Designing a minibinder against human CDON

The target was a fibronectin type-III domain of human CDON (cell adhesion molecule-related/down-regulated by oncogenes).

Target sequence: PITGPHIAYTEAVSDTQIMLKWTYIPSSNNNTPIQGFYIYYRPTDSDNDSDYKRDVVEGSKQWHMIGHLQPETSYDIKMQCFNEGGESEFSNVMICETKVK

Starting binder sequence: SSAASSSSAGGLSPAEDARFLRFLDLDLLAFRRELARARGNPEMERYLRATIAGHDEFTRMFIAVREERRRRRAQ

Predicted starting complex, target first:
């Protein structure tokens, strides 16, 4: 299994957007780059894993803006990288609340 | 409104900004070490250079946003 990324920073930049920055240091022992990252988010009061929505970003990205969120809402955020062979373990989970409208 | 979270206007405090910038510098050093170790693997070199470029762009944006916020508060 591939070592997953670590989410280093989240910030609510508006009532509908959360910025995140992660750390993923590719190993020189790998012959090929990862293909991308999956970024999962759901309202914190949800109990269901099926409530996670997913954004996909290219593998050279180290940051992302999640958009179209609800105001004054706390979100659980986690992520993983992937390649042709599969997906990494999940990152840490971050909790971040969007701003008031 | 909902229960308060730890977020504040503008995100991080100045002390938290400084710590995060140090983490960004450490990541950059780690990227550079892996780039040096990837010599002879052009695909990995290209990927790491793109990753470093994107990392630097984020760092510049983060600094610029924080400088602008400080200027507004000082006026």
């Amino acid at each position: 299994p591939i070592t997953g990324p670590h989410i280093a920073y989240t910030e609510a930049v508006s009532d509908t957007q959360i910025m995140l920055k992660w750390t993923y240091i590719p190993s020189s022992n790998n012959n090929t780059p990862i293909q991308g990252f999956y970024i999962y988010y759901r309202p914190t009061d949800s109990d269901n894993d099926s409530d996670y929505k997913r954004d996909v970003v290219e593998g050279s990205k180290q940051w992302h803006m999640i958009g179209h969120l609800q105001p004054e809402t706390s979100y659980d955020i986690k992520m993983q990288c992937f390649n042709e062979g599969g997906e990494s373990e999940f990152s840490n989970v971050m909790i971040c609340e969007t701003k008031v409208k | 409104s909902s229960a308060a979270s730890s977020s504040s206007a503008g995100g991080l405090s100045p002390a938290e900004d400084a710590r995060f910038l140090r983490f960004l510098d450490l990541d950059l050093l780690a990227f550079r070490r892996e780039l040096a170790r990837a010599r002879g693997n052009p695909e990995m070199e290209r990927y790491l250079r793109a990753t470093i470029a994107g990392h630097d762009e984020f760092t510049r944006m983060f600094i610029a946003v924080r400088e602008e916020r400080r200027r507004r508060r000082a006026q």

However plausible they seem, all structures and binding effects described here were predicted by computation, and none was measured.

Variant 1. The starting binder, the first reference, received F31L and G54A. F31, in helix 1, had rested against target I25, P26 and Q62, while G54, in helix 2, had only grazed target W63. The modelled interface improved, and this variant became the reference. L31 kept only the contact with I25, and A54 met target K61 and Q62. Alanine may have filled a small gap and steadied the helix, but the effects of the two substitutions could not be separated.

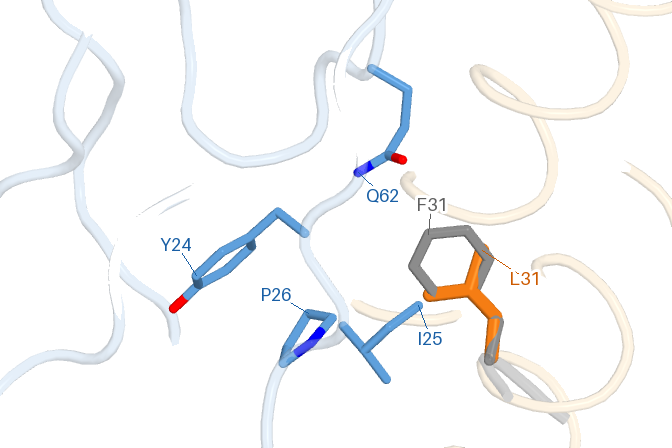
F31L beside target Y24, I25, P26 and Q62, with the old side chain gray, the new one orange and target residues blue. In every panel, a dashed line is a polar contact in that particular model; the description keeps to bonds found in a majority of the models.

Variant 2. Y47W enlarged a helix 2 residue that lay against target P26, P33, G59 and S60 and hydrogen-bonded to the G59 backbone. The substitution was predicted to be neutral and was not kept. Tryptophan preserved those interactions and also reached target Y24 and I34, but binder L12 lost target Y9. The site apparently accepted either aromatic hydrogen-bond donor.

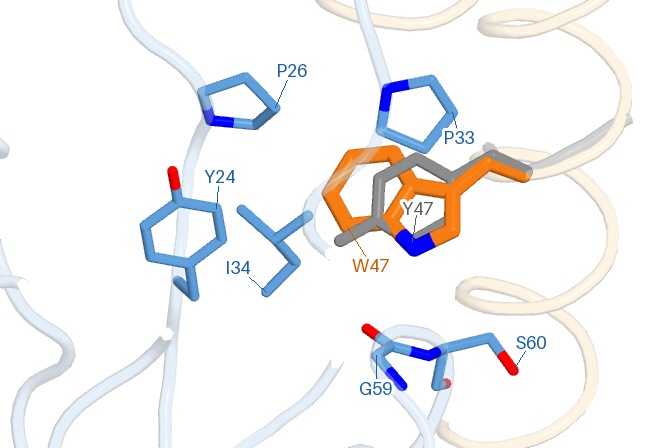
Y47W among target Y24, P26, P33, I34, G59 and S60.

Variant 3. A54Y and M61R altered helix 2, where A54 had touched target K61 and Q62, and M61 target W63. Predicted affinity was about the same, so the reference stood. Y54 extended to target S60 and hydrogen-bonded to target E58, whereas R61 only brushed target V13 and M65. A gain at one position may have offset a loss at the other.

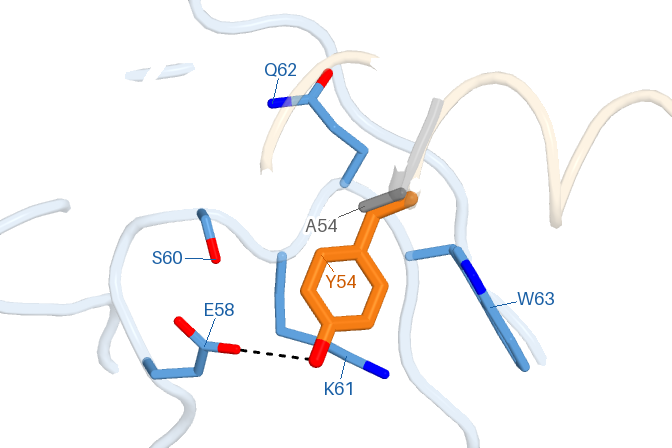
A54Y with target E58, S60, K61, Q62 and W63.

Variant 4. F20L and T51S shortened a side chain in each helix: F20 had covered target A8 and Y9, and T51 had met target Q62. The pair was predicted to be tolerated, without benefit, and was set aside. L20 retained Y9, while S51 made little contact. Leucine seemed able to supply much of the ring's hydrophobic packing.

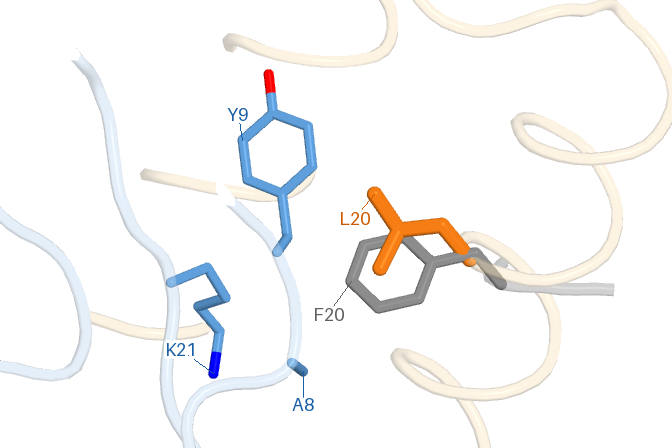
F20L near target A8, Y9 and K21.

Variant 5. E43W and Y47F changed two helix 2 residues that touched target P33, with Y47 also bonding to the target G59 backbone. By the model, this variant was less likely to bind, and it was dropped. Both new rings still met P33, but phenylalanine lacked the hydroxyl for the G59 bond, and binder N41 lost its hydrogen bond to the target N31 backbone. Losing these polar anchors was a plausible cause, although the bulk of W43 could also have mattered.

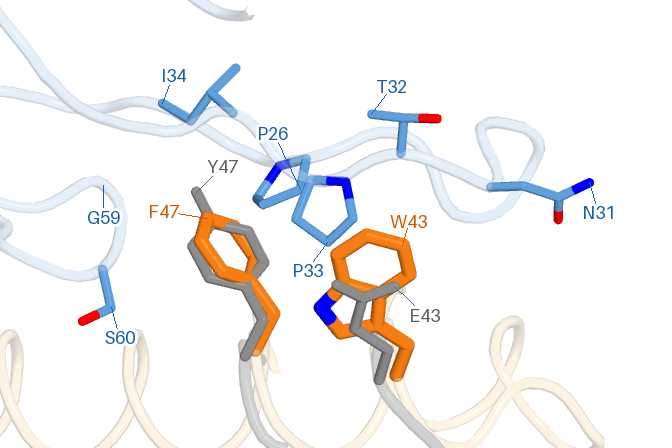
Y47F and E43W with target P26, N31, T32, P33, I34, G59 and S60.

Variant 6. A9M replaced a loop residue with no lasting target contact, and L31I a residue resting on target I25. The modelled interface was about as good as before, and neither substitution was retained. M9 merely skimmed target E11 and K99, and I31 left I25 for a marginal contact with target Q62. Close packing at binder position 31 therefore appeared dispensable.

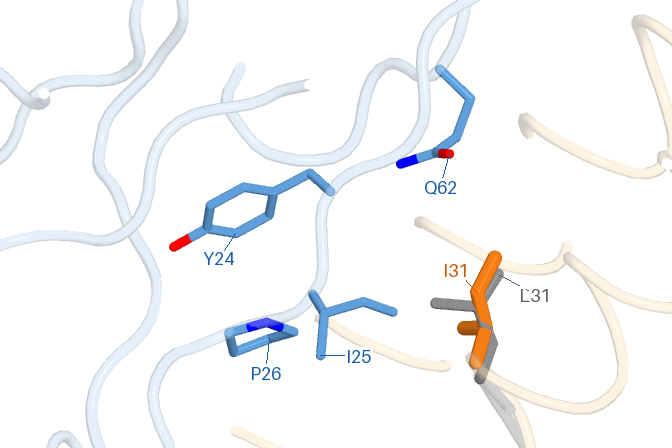
L31I beside target Y24, I25, P26 and Q62.

Variant 7. S7Q, N41T and R69F were made together. S7 had no stable partner, N41 in the loop between the helices bonded to the target N31 backbone, and R69 in helix 2 formed a salt bridge with target E11. The combination was predicted to be deleterious and was discarded. Neither Q7 nor T41 engaged the target, and F69 lay against target E11, V13 and K99. This packing probably failed to repay the lost hydrogen bond and charge pair, though no single substitution could be blamed.

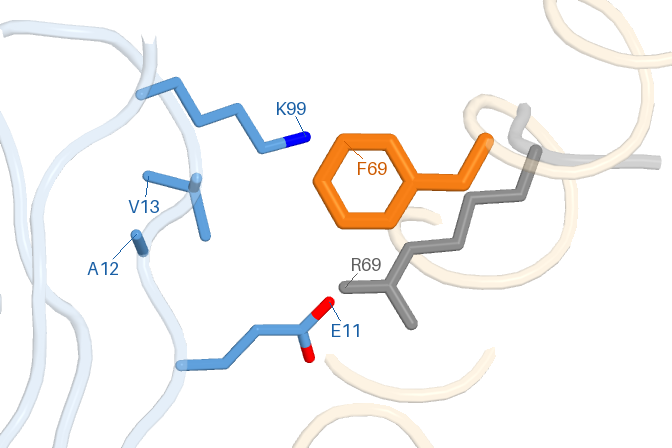
R69F near target E11, A12, V13 and K99, with the old binder superimposed on the new pose.

Variant 8. S5N and S8Y changed unengaged residues near the binder's N-terminus, while E34I replaced a helix 1 glutamate that touched target S27 and hydrogen-bonded to S28. Predicted affinity hardly moved, and the reference stayed. N5 grazed target H6, Y8 made backbone hydrogen bonds with target A8 and T10 and leaned on Y9, and I34 shifted to target I25 and P26. The new backbone pairing may have balanced the lost bonds to S28.

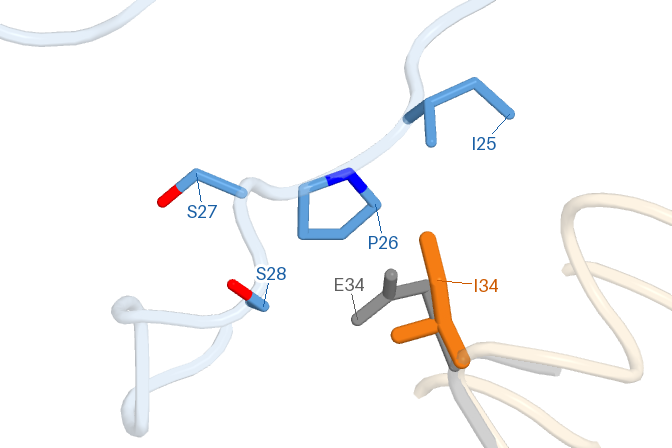
E34I with target I25, P26, S27 and S28.

Variant 9. S5D and A54R introduced charges in place of a serine with no steady partner and an alanine lying against target K61 and Q62. Together they were predicted to be neutral and were not adopted. D5 remained free. R54 formed a salt bridge with target E58 but also sat near the positive K61, so attraction and repulsion may have cancelled.

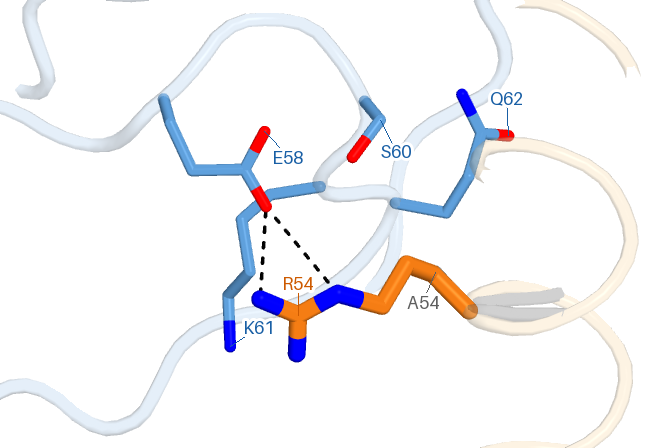
A54R among target E58, S60, K61 and Q62.

Variant 10. S8I altered an unengaged loop position, and E34H again removed the glutamate that met target S27 and S28. The model found binding about equally likely, leaving the reference in place. I8 found no partner, while H34 touched target I25 and bonded to the P26 backbone. As in variant 8, binder position 34 seemed able to trade one set of contacts for another.

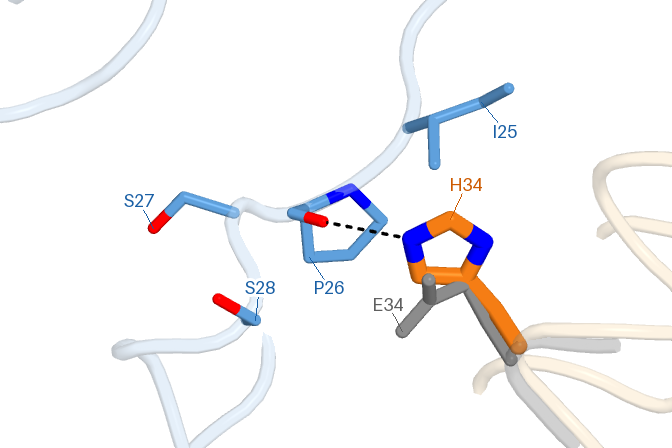
E34H with target I25, P26, S27 and S28.

Variant 11. A4F alone changed a residue in the binder's short N-terminal strand that had made no persistent target contact. Predicted affinity was slightly higher, and the variant became the reference. F4 formed backbone hydrogen bonds with target A8 and T10 and rested on Y9, while binder S2, A3 and S5 gained contacts with target H6, M94 and T10, respectively. Phenylalanine suits strands better than alanine does, and may have helped this segment pair with the target's strand.

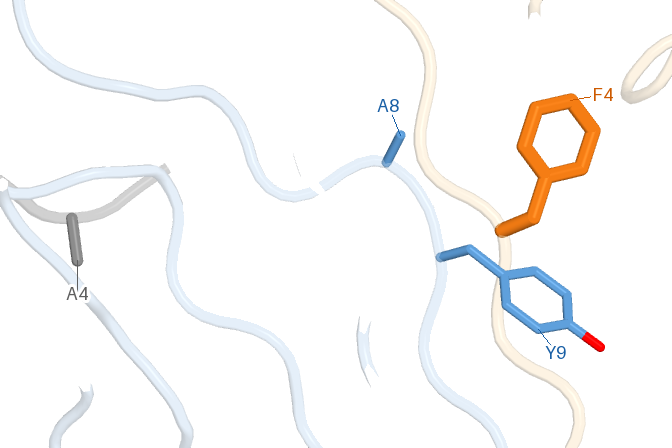
A4F beside target A8 and Y9, with the old binder superimposed on the new pose.

Variant 12. E57W and M61K replaced helix 2 residues that both lay against target W63, with E57 also hydrogen-bonding to it. The modelled interface neither improved nor deteriorated, and the pair was not kept. W57 stayed on W63 without the hydrogen bond, and the new lysine scarcely reached target M19. Neither original side chain appeared essential.

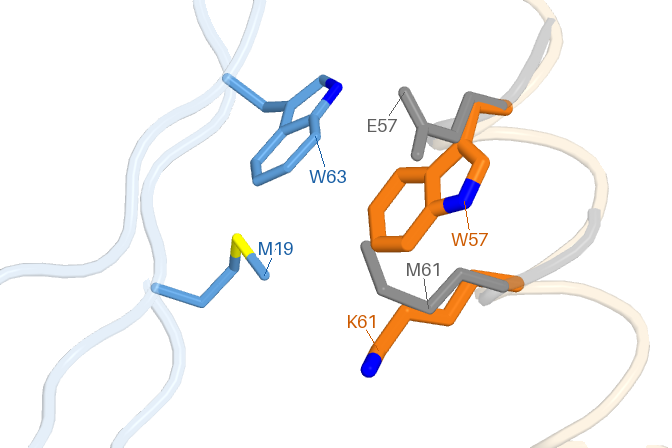
E57W and M61K near target M19 and W63.

Variant 13. S2T and E57L changed a residue whose backbone bonded to target H6 and the glutamate that bonded to target W63. They were predicted to be tolerated, with no gain, so the reference held. T2 kept the backbone bond, which needed no particular side chain, and L57 still contacted W63. Nonpolar packing again seemed sufficient at binder position 57.

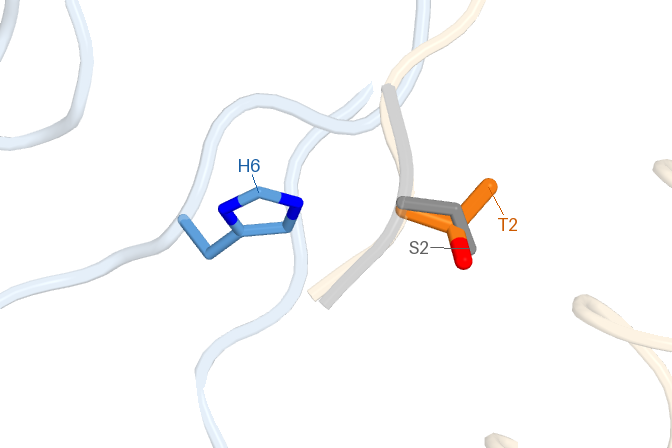
S2T beside target H6.

Variant 14. A3S, S6A and A9D altered the N-terminal segment. A3 had touched target M94, S6 had paired with the backbone of target T10 and A12 and contacted E11, and A9 had been free. Predicted affinity was essentially unchanged, and the variant was not adopted. S3 added hydrogen bonds to target H6, N92 and the I7 backbone, A6 kept the T10 pairing but lost that with A12, and D9 had no steady partner. Losses, including the salt bridge from binder D27 to target K21, may have offset the new bonds.

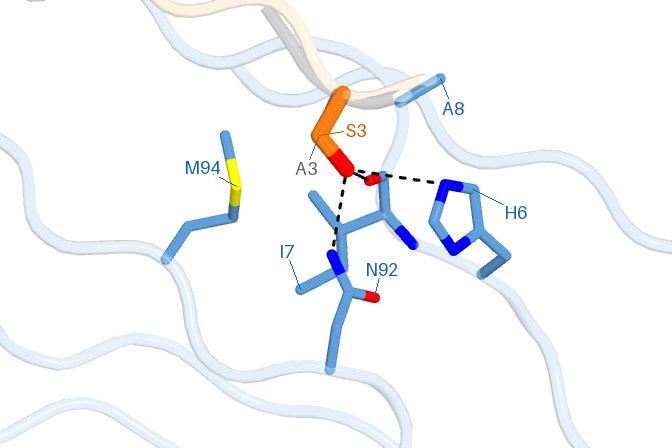
A3S among target H6, I7, A8, N92 and M94.

Variant 15. A9D, at the free loop position, was combined with A54S, where alanine had rested on target K61 and Q62. The pair was predicted to be slightly beneficial and was carried into the reference. D9 remained unengaged, whereas S54 preserved the packing and added a hydrogen bond to the Q62 backbone. That bond made serine the likelier contributor, although it was not tested alone.

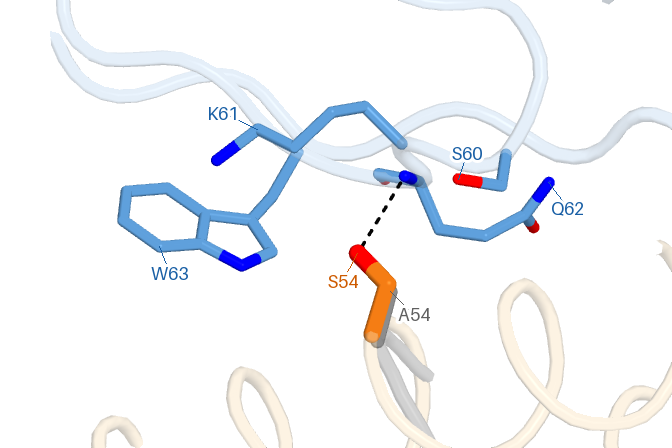
A54S with target S60, K61, Q62 and W63.

Variant 16. A3S and S6A were tried with S8G. In the reference, A3 touched target M94, S6 paired with target T10 and contacted E11, and S8 had no stable partner. The modelled interface improved slightly, and all three substitutions were kept. S3 bonded to target H6, I7 and N92, A6 paired with both T10 and A12, and the G8 backbone bonded to target E97 and K99. Glycine's flexibility may have let the loop settle there, but the comparison with variant 14 did not isolate it, because binder position 54 also differed.

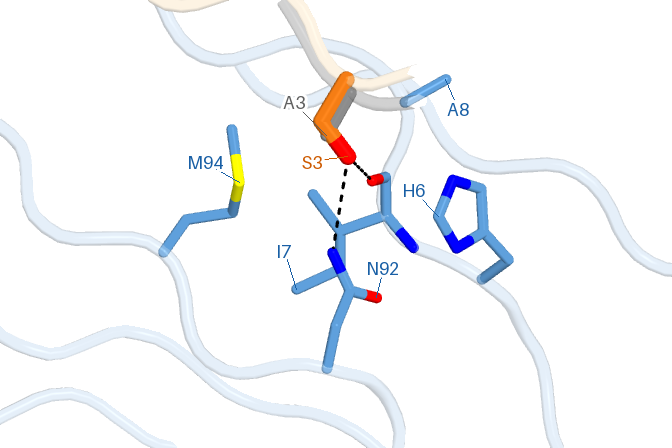
A3S beside target H6, I7, A8, N92 and M94.

Variant 16 was the best design overall and, by the model, far more likely to bind than the starting binder. It carried A3S, A4F, S6A, S8G, A9D, F31L and G54S, and its interface was predicted with confidence.

Final binder sequence: SSSFSASGDGGLSPAEDARFLRFLDLDLLALRRELARARGNPEMERYLRATIASHDEFTRMFIAVREERRRRRAQ

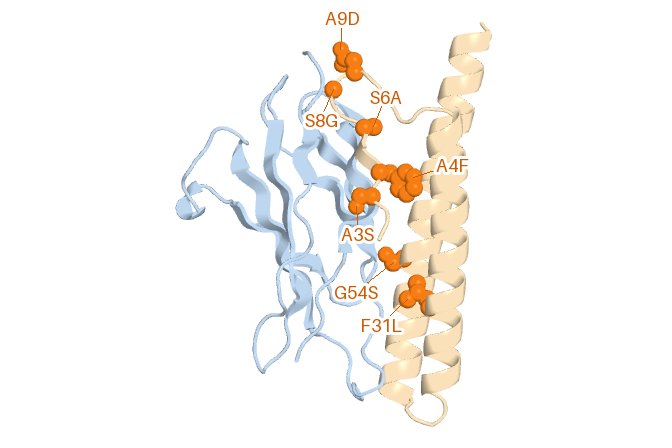
The final complex, with the target pale blue, the binder pale orange and side chains that differ from the start as orange spheres.

The predictions favored a binder that combined two packed helices with an N-terminal strand paired to target A8, T10 and A12. The preferred N-terminal segment had a small hydrogen-bonding residue at position 3, phenylalanine at 4, alanine at 6 and glycine at 8, though only phenylalanine was tested alone. At binder position 54, the favored designs placed alanine or serine against target K61 and Q62, while variants with tyrosine or arginine brought no net gain.

On the helices, the modelled interface rested on hydrophobic side chains: binder F20, F58 and F62 around target Y9, and binder M44, Y47 and L48 around target P26. Of these, only positions 20 and 47 were varied. The predictions also favored an aromatic hydrogen-bond donor at 47 for the target G59 backbone, asparagine at 41 for the target N31 backbone, and a positive charge at 69 opposite target E11. Binder positions 34, 57 and 61 were more permissive. The changes to avoid, judging from combined substitutions, were those that gave up the polar anchors at 41, 47 and 69, even in exchange for extra hydrophobic contact.